# Redesigning an antibody interface against a PaaI family thioesterase

The target, a bacterial PaaI family thioesterase: MENPSLPDLENWNPGADPLMQTMGFVRLLATDPEEGRACVEFEAKRHQCHSGNVIQGGFVTGWIDNAMATAVLLKTDFERVVMSLEIKVSFYRATNPGRVVAEGWVERIGKRTAFTAGLLRTPEGEILARATSTIMLGSAGK

The starting antibody Fv: VH: QVQLVQSGAEVKKPGASVKVSCKAFGYTSTLYYIHWVRQAPGQGLEWVGWIKPKNGKTNYAQKFQGRVTMTRDTSISTAYMELSRLRSDDTAVYYCARDDGKVLGLAIWGQGTMVTVSS VL: DIQMTQSPSSVSASVGDRVTIACRASESVGYRLNWYQQRPGKAPQLLIYAADYLLSGVPSRFSGSGSGTDFTLTINSLQPEDFATYYCQQWYSSPQTFGGGTKLEIK

Modelled complex:
């Protein structure tokens, strides 16, 4: 596989990434490079529950983190490496197995740092959790 | 509210080249891809390729490799498609199209440019 | 190249009818499947993206379904403006490819 310095539609396939497969990636629902916004659908699975039918908060956090990081990757045209420095999540409702949608967007971006917000919702629009993140921006190829 | 406006119809002889323009109006960006899709009379849609205005990177369908060149001038928000060594089966309407930045599909289309290749 | 096969190639129907159009990919395209409507003499218009999401402003009588290799577009209660040609398109791999089209004609 070649080492793309600038991705295109052909080279950006989250479904082929083993990490995204582990996270339960289903599909991209929206990408907005100009605004820095992403919507990503995941499948929340029974084995990710910590009790009864409630998904462990770490997976909820991971889904929203993915969407927020993806928003920054889009905004920077994949020319920057992104590394989360801080993620804060408020859990509003239990997340159950099934389809979930993670949304992330850039609120502010500078030379070295991006500030993002995000949420997890059901496909029908019920908000399950909200998050913010501070993301460090590095040079591509590090 | 992006609008794509294309150059006018062209009549060419076999072996010539044609260059079609696609100018974007409204809120525009260089981060989106401009796609070119053609449609021969009475036929279906055929993807030719795309260009990314920011950096000029292109991706062409193999069928057109060596005959198509896509370029852009970001100062006037215009993309171009040039097709060389024209044949009669290149007669088609050529469309430019792009997404609106919120969906993963070609939501915004130009009006099309008829290119006729005849002797 | 991923080949997209639409069926039927044409269908004759009446206002109020339900029509289903099939699209099959030669290999999996996941959910990277879009549907377009093209009225005579006009550019195509996006109807559905990500296999089953309606573009804003598209009437709810349109619906999409499927994933992987088998997809359908359904139009419930046809209206006069729905008589057009419909195309599926995959963008999973280059070259992006369209189905051959399905022409929907008034009976």
């Amino acid at each position: 596989m070649e080492n793309p310095s600038l991705p295109d539609l052909e080279n950006w396939n989250p479904g082929a990434d083993p990490l995204m497969q582990t996270m339960g990636f289903v599909r991209l629902l929206a990408t907005d490079p100009e605004e820095g916004r992403a919507c990503v659908e995941f499948e929340a699975k029974r084995h990710q529950c910590h009790s009864g039918n409630v998904i462990q908060g770490g997976f909820v956090t991971g889904w929203i983190d993915n969407a927020m990081a993806t928003a920054v990757l889009l905004k920077t045209d994949f020319e920057r490496v992104v590394m989360s420095l801080e993620i804060k999540v408020s859990f509003y409702r239990a997340t159950n197995p099934g389809r979930v949608v993670a949304e992330g967007w850039v609120e502010r971006i500078g030379k070295r740092t991006a500030f993002t917000a995000g949420l997890l919702r059901t496909p029908e629009g019920e908000i399950l959790a909200r998050a913010t993140s501070t993301i460090m921006l590095g040079s591509a190829g590090k | 509210q992006v609008q794509l406006v294309q150059s006018g119809a062209e009549v060419k002889k076999p072996g010539a080249s044609v260059k079609v323009s696609c100018k974007a109006f409204g809120y525009t960006s260089t981060l989106y891809y401009i796609h070119w899709v053609r449609q021969a009379p009475g036929q279906g849609l055929e993807w030719v390729g795309w260009i990314k205005p920011k950096n000029g990177k292109t991706n062409y369908a193999q069928k057109f490799q060596g005959r198509v060149t896509m370029t852009r001038d970001t100062s006037i928000s215009t993309a171009y498609m040039e097709l060389s060594r024209l044949r009669s089966d290149d007669t088609a309407v050529y469309y430019c199209a792009r997404d609106d930045g919120k969906v993963l599909g070609l939501a915004i289309w130009g009006q099309g440019t008829m290119v006729t290749v005849s002797s | 190249d991923i080949q997209m096969t639409q069926s039927p190639s044409s269908v004759s129907a009446s206002v109020g009818d339900r029509v289903t159009i099939a699209c099959r990919a030669s290999e999996s395209v996941g959910y990277r499947l879009n549907w377009y409507q093209q009225r005579p003499g006009k550019a195509p218009q996006l109807l559905i993206y990500a296999a089953d999401y309606l573009l804003s402003g598209v009437p709810s009588r349109f619906s999409g379904s499927g994933s992987g290799t088998d997809f359908t577009l359904t139009i419930n209660s046809l209206q006069p403006e729905d008589f057009a040609t419909y195309y599926c398109q995959q963008w999973y791999s280059s070259p992006q490819t369209f189905g051959g089209g399905t022409k929907l004609e008034i009976k």

Residues are numbered sequentially along each chain, not by an antibody scheme. Nothing here was measured: every structure and outcome is a prediction.

The site combined acidic loops with a strand running from Val26 to Asp32. On the heavy chain, Lys52 paired with target Asp77, Lys54 with Asp77 and Glu79, and Lys57 with Asp8, while Leu104 rested on the strand. On the light chain, Tyr31, Ala50, Asp52 and Tyr53 gathered around target Arg27. Each candidate was built from, and compared with, the best design up to that point, called the working design.

## 1. Heavy K102R, light Y92N

Heavy K102R with light Y92N probably left the antibody binding less tightly, according to the prediction. In CDR-L3, light Tyr92 had hydrogen-bonded to target Asn13, which the shorter asparagine hardly reached. Heavy Arg102 in CDR-H3, like the lysine before it, only grazed the target strand. A new backbone hydrogen bond between heavy Gly101 and target Asp32 apparently did not compensate.

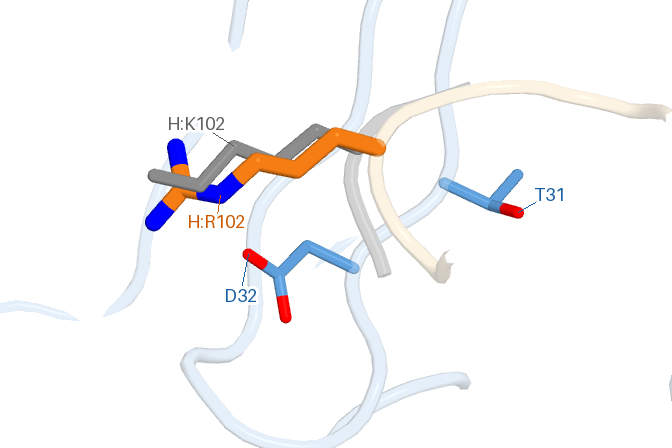
Heavy K102R near target Thr31 and Asp32, with the old side chain gray, the new one orange and target residues blue. Dashes in these pictures mark polar contacts in a single prediction; the description keeps to bonds found in a majority of the models.

## 2. Heavy K52H/N55L/L104F

Predicted binding by the heavy K52H/N55L/L104F variant trailed far behind that of the working design. The complex could not be modelled reliably, so its contacts are unknown. Histidine, usually neutral, would be a poor replacement for heavy Lys52 opposite target Asp77, and a rigid phenylalanine might not fit where heavy Leu104 met target Leu28 and Thr31. Heavy Asn55 had made no consistent contact.

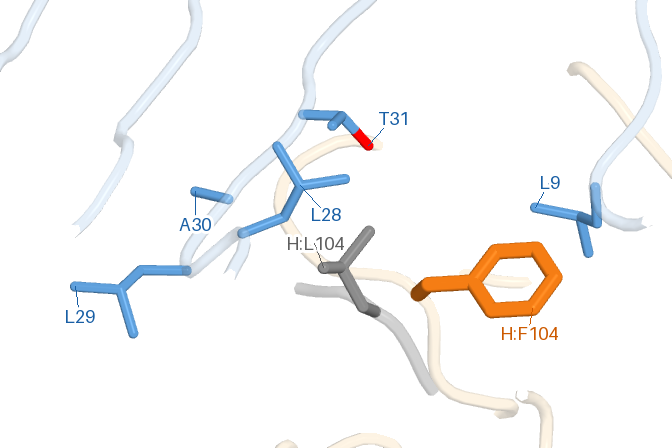
Heavy L104F superimposed on the earlier pose, with target Leu9 and Leu28 through Thr31.

## 3. Heavy V103S, light W91R

Consider heavy V103S with light W91R, which improved predicted binding and became the working design. In CDR-L3, light Trp91 had leaned on target Leu9, whereas arginine formed a salt bridge with neighboring Glu10. Heavy His35 also gained a hydrogen bond to that glutamate, and heavy Ser29 settled against target Glu34. Heavy position 103 made no lasting contact in either form, so the new charge pair is the likelier explanation, though neither substitution was tested alone.

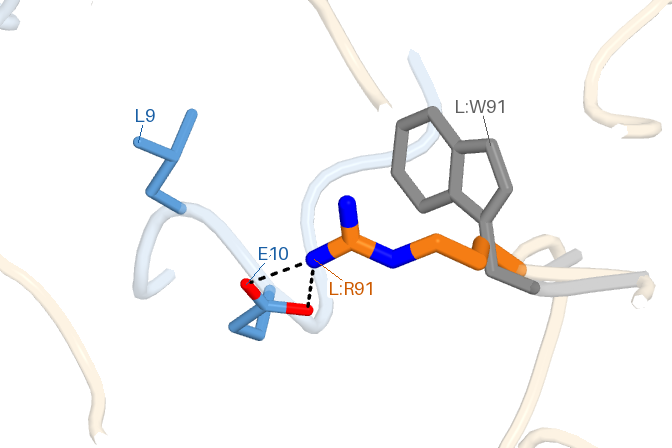
Light W91R beside target Leu9 and Glu10.

## 4. Heavy L31R/K102R, light Q96M

Heavy L31R/K102R with light Q96M was predicted to loosen binding. Heavy Arg31 kept leucine's contacts and added hydrogen bonds to the target backbone at Pro33, Leu74 and Lys75, while heavy Arg102 paired with target Asp32. However, light Met96 could not keep glutamine's hydrogen bond to target Glu10. Heavy Tyr32 also lost its hydrogen bond to target Asp32 and its packing against Pro33, and heavy Ser29 left target Glu34. Those losses may have outweighed the gains.

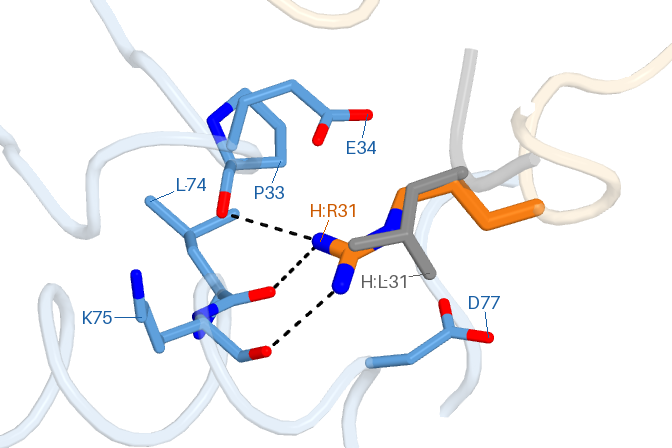
Heavy L31R among target Pro33, Leu74, Lys75 and Asp77.

## 5. Light D52N/Y53F

Computed binding by the light D52N/Y53F variant fell short of the working design's. In CDR-L2, the salt bridge from light Asp52 to target Arg27 became a hydrogen bond from a neutral amide. Light Phe53 still lay against target Arg27 and Leu29, while heavy Tyr32 lost its hydrogen bond to target Asp32. The missing charge is a plausible cause, although the tyrosine hydroxyl was removed at the same time.

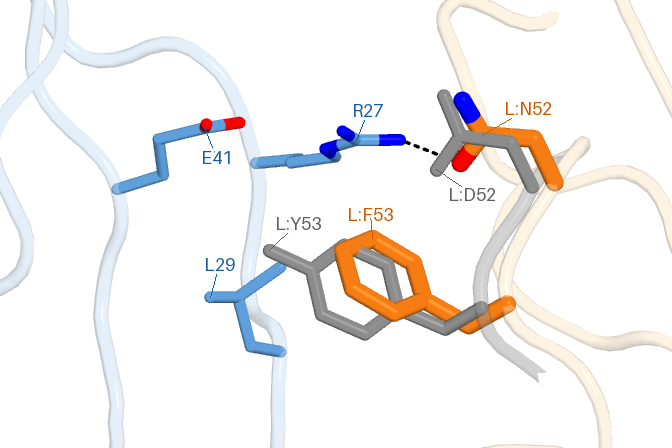
Light D52N/Y53F with target Arg27, Leu29 and Glu41.

## 6. Heavy G101R, light D52Q/R91A

Take heavy G101R with light D52Q/R91A, which sharply worsened predicted binding. No dependable pose emerged. The light substitutions removed the charges that had paired Asp52 with target Arg27 and Arg91 with target Glu10. The heavy substitution added bulk where Gly101 had skimmed target Thr31 and Asp32. Any of these could have contributed.

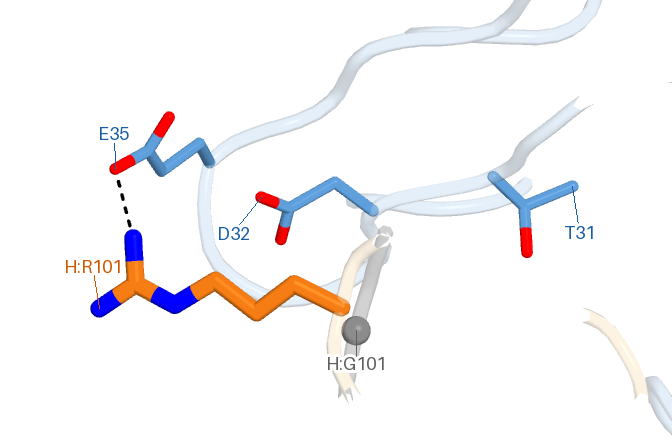
Heavy G101R near target Thr31, Asp32 and Glu35.

## 7. Heavy L104M

Heavy L104M probably left the antibody binding more tightly, as modelled, and it was carried forward. In the working design, this CDR-H3 leucine had packed against target Leu28. Methionine kept that contact and extended along Leu29 and Ala30. Its unbranched, flexible side chain seems better able to follow this nonpolar stretch of strand.

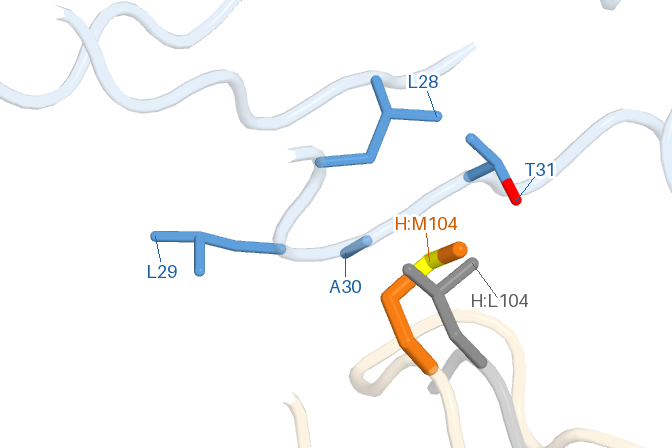
Heavy L104M along target Leu28, Leu29, Ala30 and Thr31.

## 8. Heavy L31N, light Y31E

With heavy L31N and light Y31E, expected binding dropped far below that of the working design. The variant's placement was uncertain, leaving only the old contacts as clues. Light Tyr31 in CDR-L1 had covered target Val26 and Arg27 and hydrogen-bonded to target Arg99. Glutamate offers those arginines an opposite charge, but lacks the ring's broad surface. Asparagine may likewise have sacrificed heavy Leu31's packing against target Pro33 and Asp77.

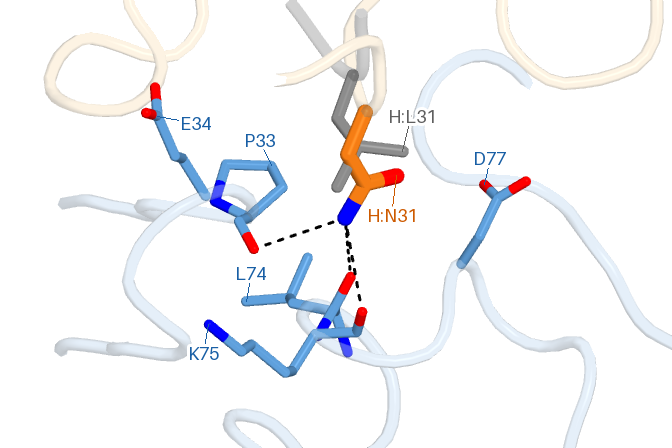
Heavy L31N with target Pro33, Glu34, Lys75 and Asp77.

## 9. Light R32S/A50Y

Consider light R32S/A50Y, which greatly weakened computed binding and gave no trustworthy structure. Light Arg32 had hydrogen-bonded to the backbone of target Trp12, a long reach for serine. Light Ala50 had sat close enough to bond to target Arg27 through its own backbone, so a tyrosine there may have been too large.

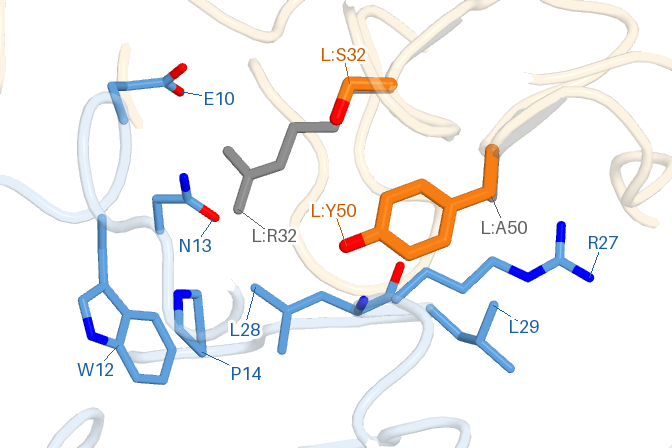
Light R32S/A50Y overlaid on the earlier pose, with target Trp12, Asn13, Arg27 and Leu29.

## 10. Heavy G101R

On its own, heavy G101R was predicted to leave the antibody binding far less tightly. Glycine had only brushed the target strand, whereas arginine made salt bridges with target Asp32 and Glu35. Heavy Tyr32 lost its packing against target Asp32 and Glu34, although heavy Tyr27 and Tyr33 gained contacts. These changes do not explain so large a drop. CDR-H3 may depend on glycine's small size or backbone freedom here.

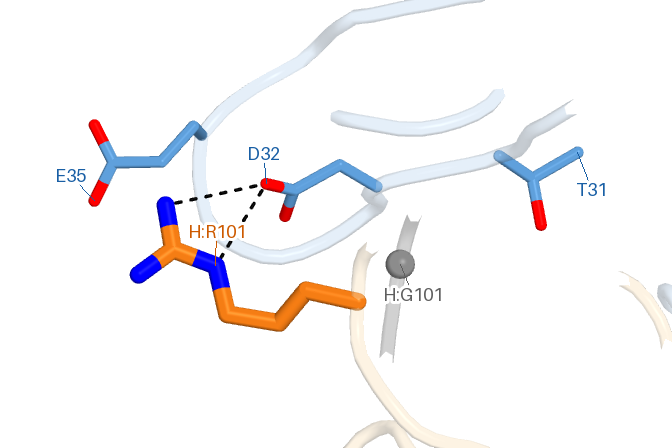
Heavy G101R beside target Thr31, Asp32 and Glu35.

## 11. Heavy K52N, light A51D

Modelled binding with heavy K52N and light A51D lagged far behind the working design's. The antibody could not be placed with confidence. Asparagine removed the charge that heavy Lys52 had presented to target Asp77. Light Ala51 had only just reached target Arg27, and an aspartate next to light Asp52 may have been hard to accommodate.

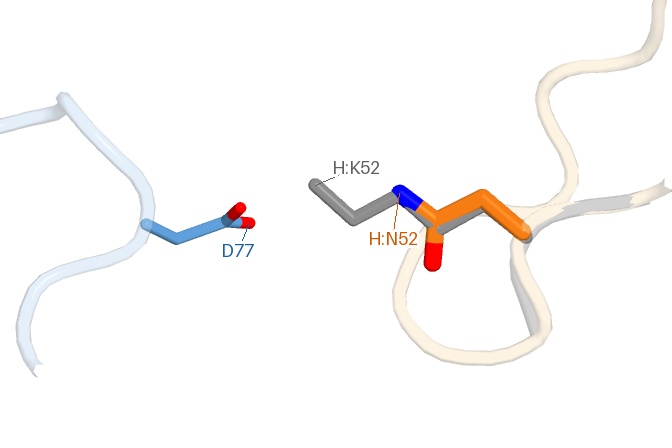
Heavy K52N superimposed on the earlier pose, with target Asp77.

## 12. Heavy W50G/K52Y

Take heavy W50G/K52Y in CDR-H2, which made predicted binding much worse. Heavy Trp50 had lain against target Asp8 and Glu10, and glycine offered nothing in its place. Heavy Tyr52 touched target Asp8 and hydrogen-bonded to Asp77, but the salt bridge was gone. Heavy Tyr32, Tyr33 and Lys57 lost contacts too. Both the missing ring and the missing charge could have mattered.

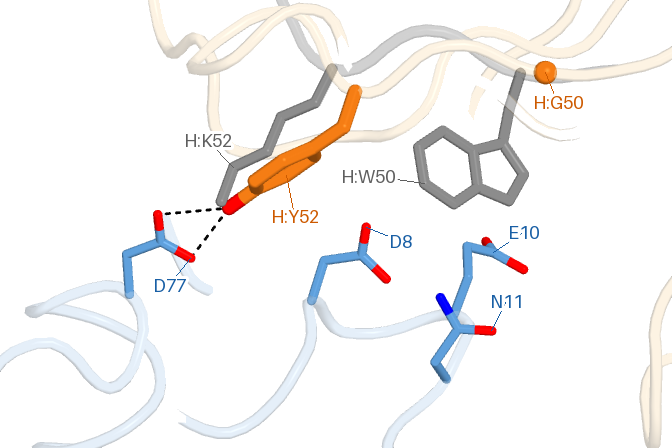
Heavy W50G/K52Y with target Asp8, Glu10, Asn11 and Asp77.

## 13. Heavy L31K/D99R/K102R

Heavy L31K/D99R/K102R probably tightened binding, by the prediction, and became the working design. Heavy Asp99 in CDR-H3 had held a negative charge close to target Glu10. Arginine turned that repulsion into a salt bridge and also hydrogen-bonded to target Thr31. Heavy Lys31 stayed against target Pro33, gave up packing against Asp77, and bonded to the backbone at Pro33 and Lys75. Heavy position 102 remained marginal.

Elsewhere, heavy Tyr27 engaged target Asp32, Glu34 and Glu35, while heavy Tyr32 left target Glu34 and light Gln96 lost its bond to target Glu10. The charge reversal is an attractive explanation, but it was not isolated.

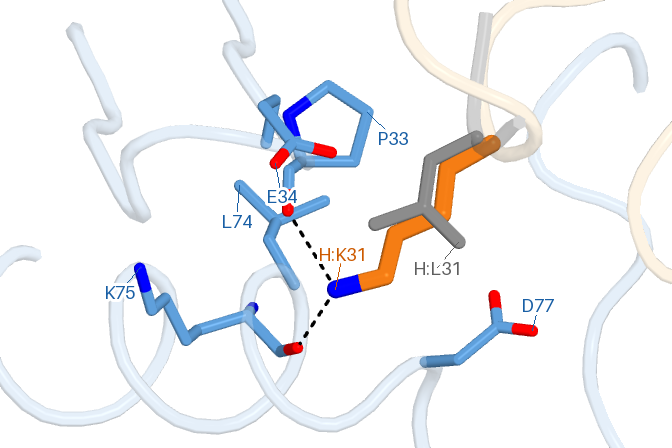
Heavy L31K among target Pro33, Leu74, Lys75 and Asp77.

## 14. Heavy S29T/G101R

Predicted binding by the heavy S29T/G101R variant fell far short of the working design's. Heavy Arg101 formed salt bridges with target Asp32, Glu34 and Glu35, yet heavy Tyr27 lost its hydrogen bonds to target Asp32 and Glu35. Heavy Thr29 touched target Glu34 without serine's hydrogen bond. As in candidate 10, the arginine may have unsettled its own loop or the neighboring CDR-H1.

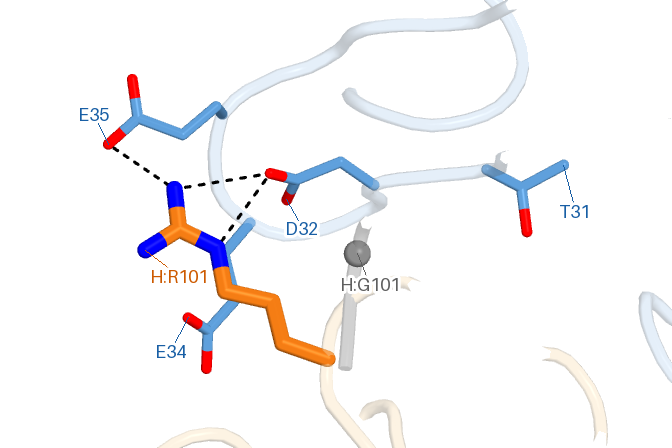
Heavy G101R with target Thr31, Asp32, Glu34 and Glu35.

## What the predictions favored

Candidate 13 was the best design, with far better predicted binding than the start. It carried heavy L31K/D99R/K102R/V103S/L104M and light W91R.

Its sequence: VH: QVQLVQSGAEVKKPGASVKVSCKAFGYTSTKYYIHWVRQAPGQGLEWVGWIKPKNGKTNYAQKFQGRVTMTRDTSISTAYMELSRLRSDDTAVYYCARRDGRSMGLAIWGQGTMVTVSS VL: DIQMTQSPSSVSASVGDRVTIACRASESVGYRLNWYQQRPGKAPQLLIYAADYLLSGVPSRFSGSGSGTDFTLTINSLQPEDFATYYCQQRYSSPQTFGGGTKLEIK

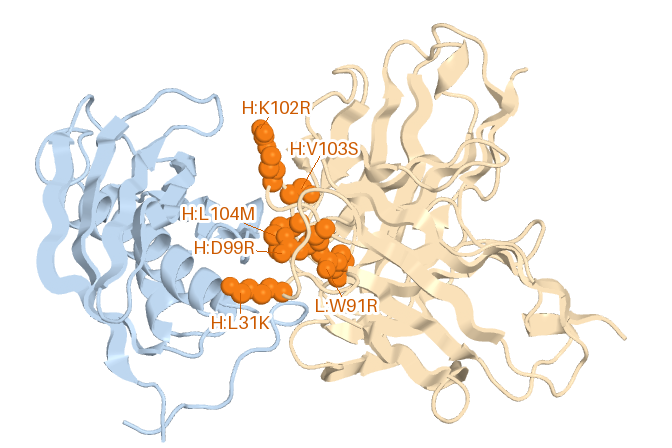
The final complex, with the target pale blue, the antibody pale orange and side chains changed from the start as orange spheres.

The predictions favored well-placed opposite charges: arginines at heavy 99 and light 91 for target Glu10, lysines at heavy 52 and 54 for the target's Asp77 and Glu79 patch, and aspartate at light 52 for target Arg27. Along target Leu28 to Ala30, they preferred a flexible, nonpolar methionine at heavy 104, the only gain traced to a single substitution.

Aromatic residues carried much of the remaining interface. Heavy Tyr33 and Trp50 covered target Asp8 to Glu10, heavy Tyr27 and Tyr32 met target Asp32 to Glu35, and light Tyr31 and Tyr53 lay against target Arg27.

The clearest thing to avoid was arginine in place of heavy Gly101, despite the salt bridges it could make. Candidates that neutralized established charge pairs, stripped the rings from heavy Trp50 or light Tyr31, or enlarged light Ala50 or Ala51 also fared poorly, though always alongside other substitutions. On this acidic surface, added positive charge seemed to help predicted binding only where it suited the surrounding loops.